Target, acylphosphatase: MTIKTIQIVVTGQVQGVGFRFSTYQKATKIKLTGYVKNLSTGQVEIVTQGSEEQIKELLQWLDDGGPRSAHIERYHVTDYTKDTVFSRFAVTY

Starting nanobody (both chains numbered sequentially): QLQLVESGGGLVQAGGSMRLSCAASRNVKYYTVGWHRQAPGKQRELVAKIFLSLTDYADSVKGRFTISRDNTKNTVYLQMNSLKVEDTAVYYCAAGLYIRKGTYWGQGTQVTVSS

Nothing here was measured; all structures and binding effects were computational predictions.

The Y30L+S53R variant was expected to bind far more weakly than the starting design, the first baseline. Binder Tyr30 had rested against target Ile6, Val77, Thr78 and Asp79, hydrogen-bonding to the last, while binder Ser53 had hydrogen-bonded to target Glu52. The variant could not be placed reliably, and either mutation could have been responsible.

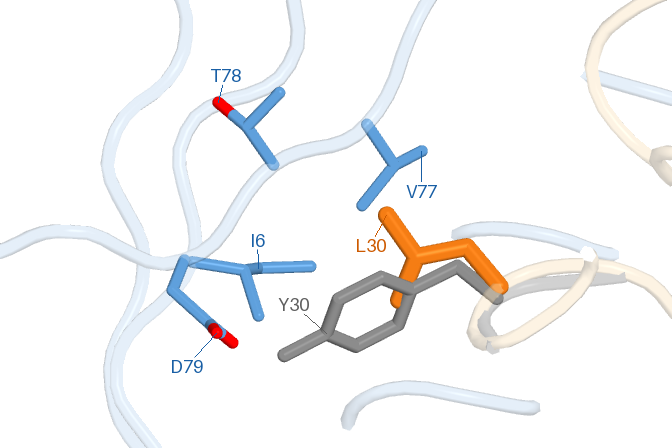
Y30L overlaid on the baseline pose, with the old side chain gray, the new one orange, and target Ile6, Val77, Thr78 and Asp79 blue. Only one of the repeated predictions is pictured each time, with dashes for its possible hydrogen bonds; the text counts only contacts that most of the models share.

K29R+F51L+L54Q was predicted to bind much less tightly than the baseline. Binder Lys29 had formed a salt bridge with target Asp79, binder Phe51 had covered target Lys56 and Leu59, and binder Leu54 had lain against target Glu52 and Glu53. No dependable complex emerged; a smaller residue at 51 and a polar one at 54 may have fitted this helix poorly.

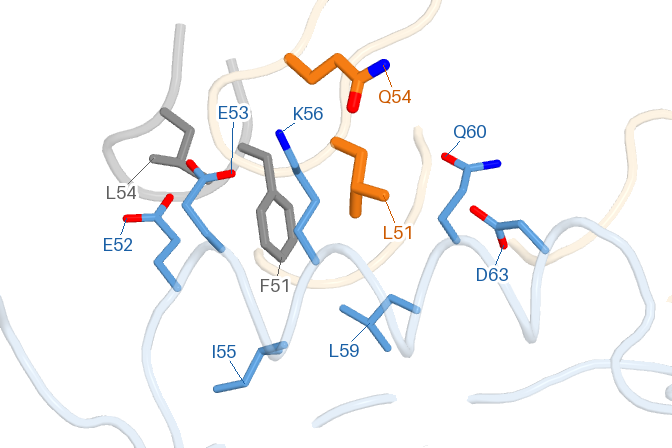
F51L+L54Q with target Glu52, Glu53, Lys56 and Leu59.

For S53L+L97I+I99F, the predicted outcome was a large loss of affinity. Binder Leu97 had contacted target Tyr75, and binder Ile99 had grazed target Asp63. The new geometry was uncertain, but leucine at binder position 53 lacked serine's hydroxyl for bonding to target Glu52, one plausible cost.

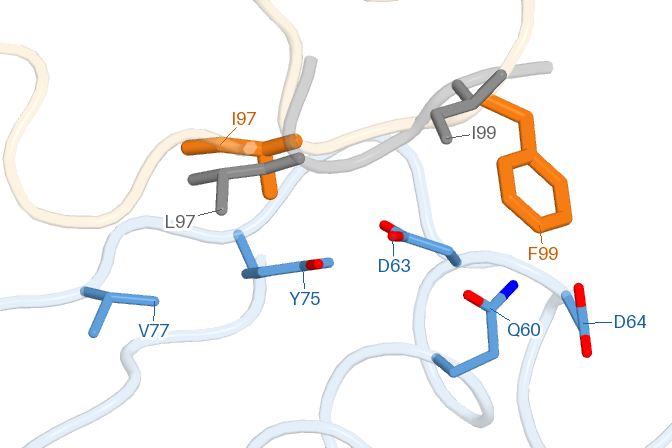
L97I+I99F with target Asp63 and Tyr75.

Our calculations indicated that Y30K+F51W+L54I strongly disfavored complex formation. It removed the binder ring lying on target Ile6 and Val77 and enlarged the one facing target Lys56 and Leu59. Without a credible pose, the cause remained open.

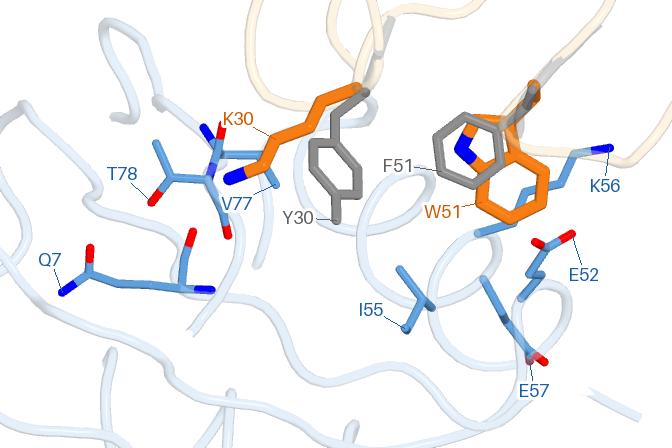
F51W+Y30K overlaid on the baseline pose, with target Lys56, Val77 and Thr78.

L52F+L97V+Y98I impaired predicted binding. Binder Phe52 retained leucine's contacts with target Lys4 and Glu52, and binder Val97 still met target Tyr75, though without the backbone hydrogen bond. Binder Ile98 only brushed target Asp63, where tyrosine had provided packing and a backbone hydrogen bond, so losing that ring may have mattered.

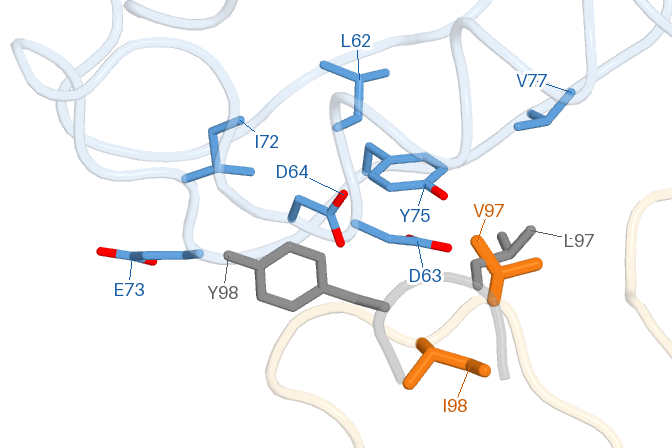
Y98I+L97V with target Asp63 and Tyr75.

The Y30F+L97R+K101S variant was expected to bind about as tightly as the baseline and was not adopted. Binder Phe30 kept tyrosine's packing without the hydrogen bond to target Asp79, suggesting that the ring mattered more than the hydroxyl. Binder Arg97 gave up target Tyr75 for a faint contact with Asp63, and binder Ser101 lost lysine's marginal touch on target Ile72.

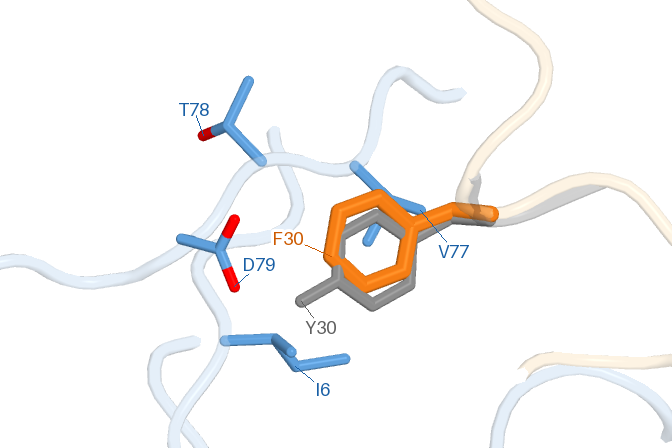
Y30F with target Ile6, Val77, Thr78 and Asp79.

L54F+R100K was predicted to bind far less tightly than the baseline. No trustworthy pose was found. Because binder Arg100 had lacked a stable partner, suspicion fell on binder position 54, where a rigid ring may have fitted against target Glu52 and Glu53 less well than leucine.

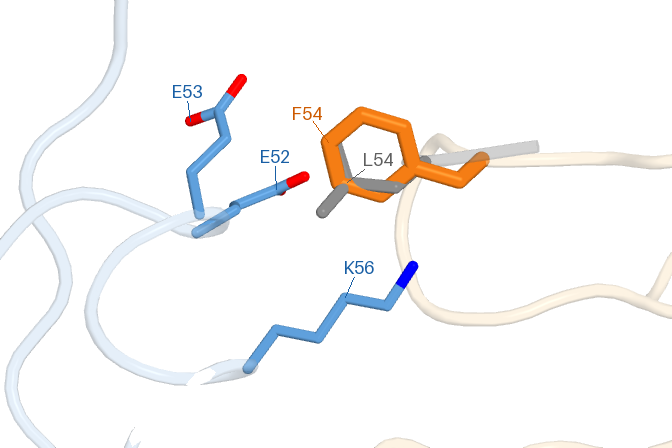
L54F with target Glu52, Glu53 and Lys56.

For L97E+G102F, the predicted outcome was a large gain of affinity, and it became the baseline. The mutated residues' own contacts did not explain this: binder Glu97 only skimmed target Tyr75 and His76, losing leucine's packing and backbone hydrogen bond, and binder Phe102, like glycine, had no lasting contact. However, the pose shifted, bringing binder Tyr98 onto target Tyr75 and binder Ile99 onto target Lys56 and Leu59. The benefit may have come indirectly, through this aromatic and aliphatic packing by CDR3.

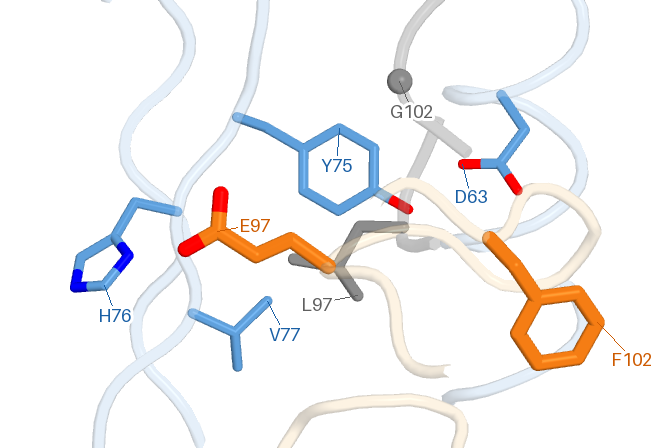
L97E+G102F with target Tyr75 and His76.

Our calculations indicated that D56E+I99L+R100I disfavored complex formation. Binder Glu56 reached a salt bridge with target Lys56 that the shorter aspartate had not made, binder Leu99 preserved isoleucine's contacts, and binder Tyr98 gained packing against target Arg74. Binder Arg100, however, had engaged target Gln60, Asp63 and, through a salt bridge, Asp64, whereas isoleucine scarcely reached Asp63. That loss probably outweighed the gains.

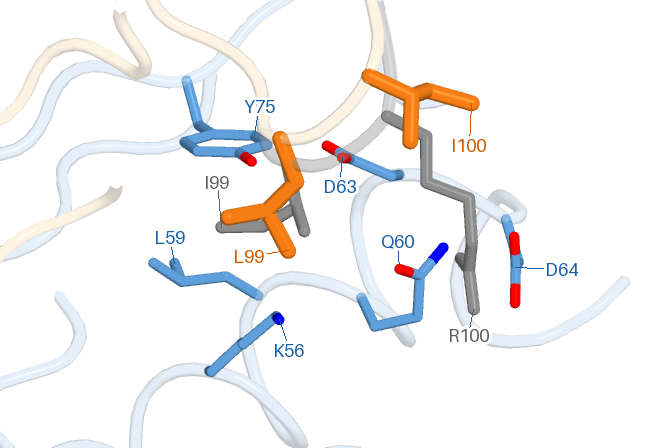
I99L+R100I with target Lys56, Leu59, Gln60, Asp63 and Asp64.

K29Y+Y30K+L54Y severely impaired predicted binding. In a different pose, binder Tyr29 traded the salt bridge with target Asp79 for a hydrogen bond and contact with Val77. Binder Lys30 left the strands to pair with target Asp63, while binder Tyr54 lay against target Thr2, Lys4, Ser51, Glu52 and Ile55 and hydrogen-bonded to the Gly50 backbone. These new contacts apparently could not replace the original arrangement.

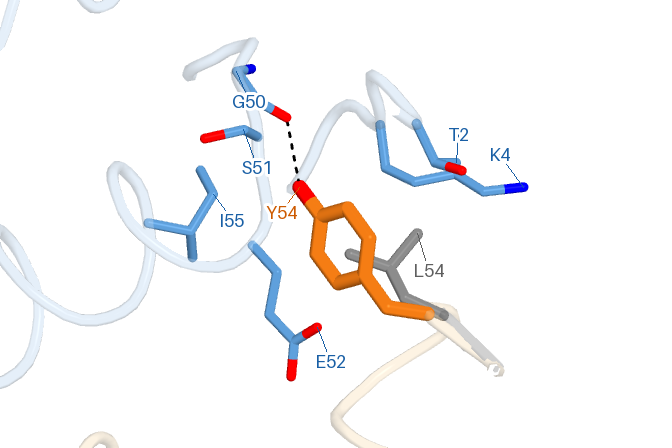
L54Y, with the baseline binder overlaid on the new pose, beside target Thr2, Lys4, Gly50 and Glu52.

The Y30R+E97Q+Y98F variant was expected to bind far more weakly than the baseline. Its placement was unresolved. Binder Glu97 had made little contact, so likelier costs were a charge replacing binder Tyr30 beside nonpolar target Ile6 and Val77, or binder Tyr98 losing its hydroxyl near target Tyr75.

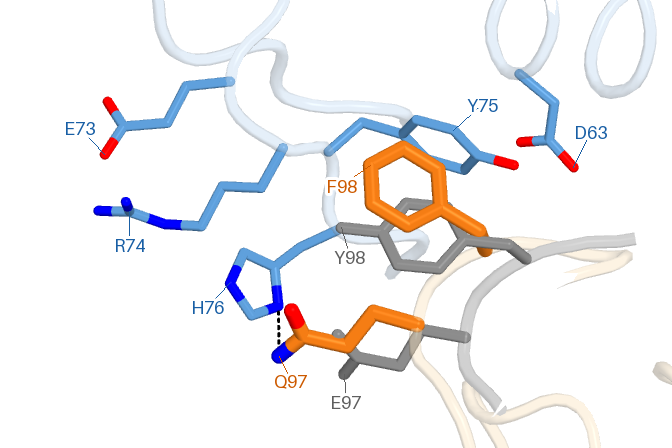
Y98F+E97Q with target Tyr75 and His76.

V28I+D56E+I99L was predicted to bind more tightly than the baseline and replaced it. Binder Glu56 again paired with target Lys56, and binder Leu99 kept the packing against target Lys56, Leu59 and Gln60 and the backbone hydrogen bond to Asp63. Binder position 28 still made no persistent contact, and binder Tyr30 lost its packing against target Asp79. Comparison with D56E+I99L+R100I suggested that the new salt bridge helped when binder Arg100 was retained, although no mutation was tested alone.

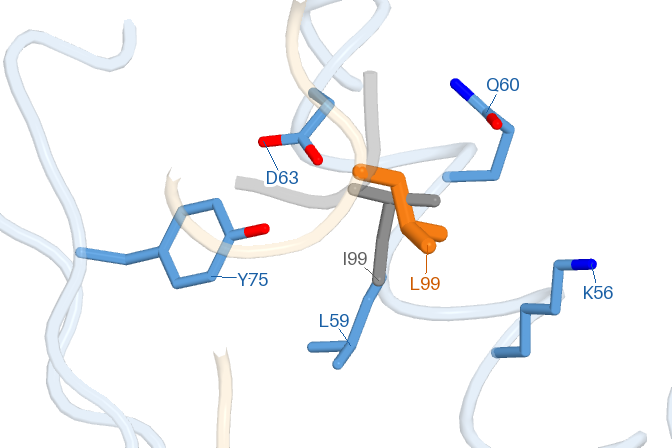
I99L with target Lys56, Leu59, Gln60 and Asp63.

For K29N+F51I, the predicted outcome was a large loss of affinity. Neutral binder Asn29 lost the salt bridge to target Asp79, and the smaller binder Ile51 reached target Lys56 but no longer Leu59. Binder Tyr98 also lost its hydrogen bonds to the backbone of target Tyr75 and Val77, and its packing against Val77. Added contacts from binder Tyr30, Leu99 and Arg100 seemingly did not compensate.

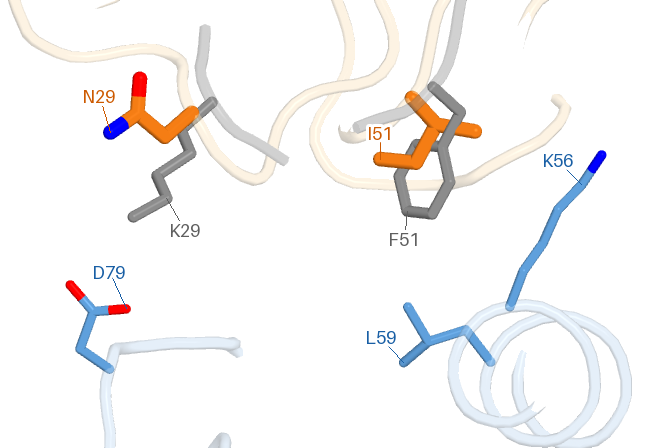
F51I+K29N with target Lys56, Leu59 and Asp79.

Our calculations indicated that Y30F+Y98L+R100T strongly disfavored complex formation. No reliable structure resulted. Y30F had appeared tolerable earlier, so the likelier causes were removing binder Tyr98 from target Tyr75 and Val77, and removing binder Arg100, whose salt bridge in this baseline was with target Asp63.

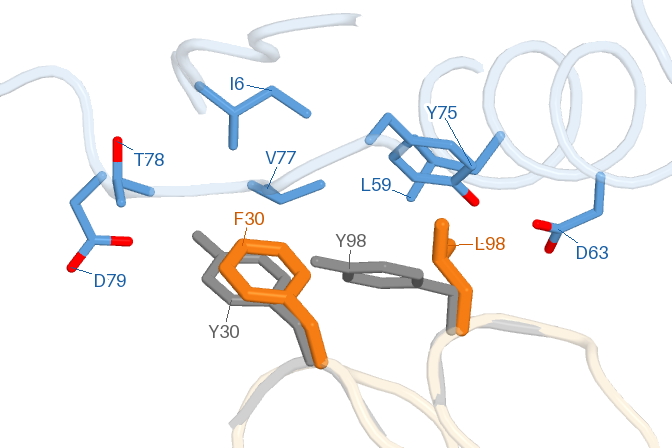
Y98L+Y30F overlaid on the baseline pose, with target Ile6, Tyr75, Val77 and Asp79.

Y30R+R100Q sharply impaired predicted binding. The binder found no well-defined position. Arginine presumably substituted poorly for its ring on target Ile6 and Val77, and neutral glutamine could not maintain the salt bridge to target Asp63.

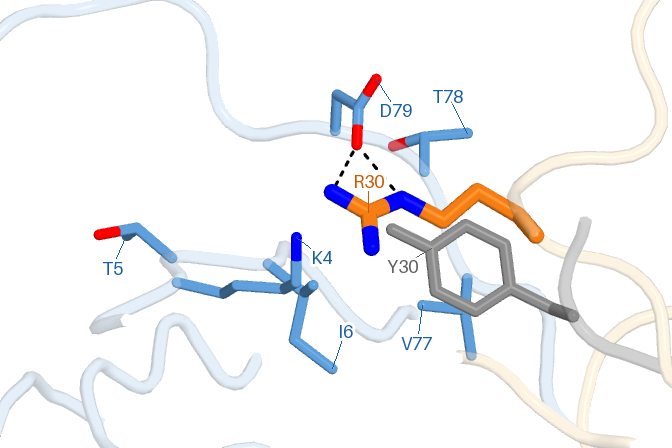
Y30R with target Ile6, Val77 and Asp79.

The L52R+S53R+Y98V variant was expected to bind much more weakly than the baseline. Binder Leu52 and Ser53 had held target Glu52 through packing and hydrogen bonds, and binder Tyr98 had bonded to the target strand. With no convincing pose, we could only infer that the arginines were too bulky despite their complementary charge, or that valine was too short and nonpolar to replace tyrosine.

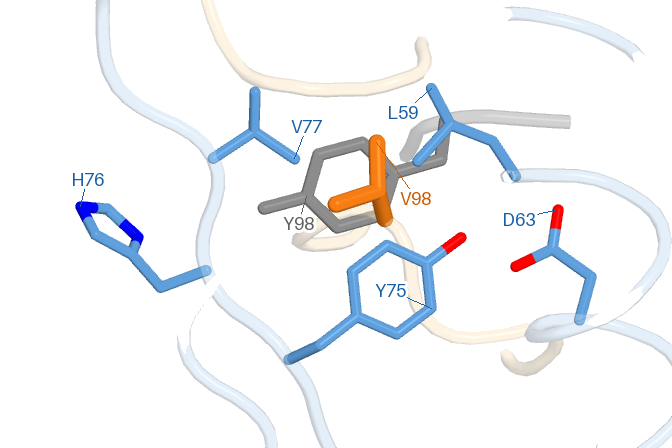
Y98V with target Tyr75, His76 and Val77.

The best design carried V28I+D56E+L97E+I99L+G102F, had a confidently modelled interface, and was predicted to bind far better than the start.

Final sequence: QLQLVESGGGLVQAGGSMRLSCAASRNIKYYTVGWHRQAPGKQRELVAKIFLSLTEYADSVKGRFTISRDNTKNTVYLQMNSLKVEDTAVYYCAAGEYLRKFTYWGQGTQVTVSS

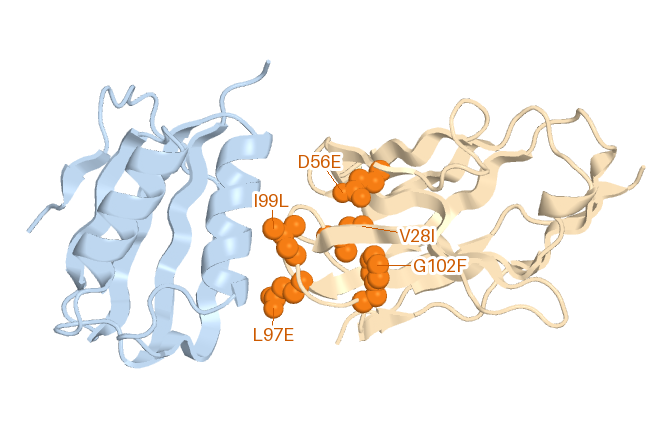
The final complex, with the target pale blue, the binder pale orange, and side chains differing from the start as orange spheres.

Overall, the predictions favored a binder spanning the target's strands and helix. On the strands, they favored an aromatic ring at binder position 30 over target Ile6 and Val77, binder Lys29 paired with target Asp79, and binder Tyr98 packing and hydrogen-bonding along target Tyr75 and Val77. On the helix, they favored nonpolar binder Phe51 and Leu99 over target Lys56 and Leu59, and binder Leu52 and Leu54 flanking a small hydrogen-bonding Ser53 at target Glu52. Binder Glu56 and Arg100 supplied complementary charges for target Lys56 and Asp63. Binder Glu97 and Phe102 were favored as a pair, perhaps for positioning CDR3.

The changes to avoid, each seen only in combination with others, were non-aromatic residues at binder position 30, bulky ones at 53, loss of positive charge at 29 or 100, and replacement of Phe51, Leu54 or Tyr98.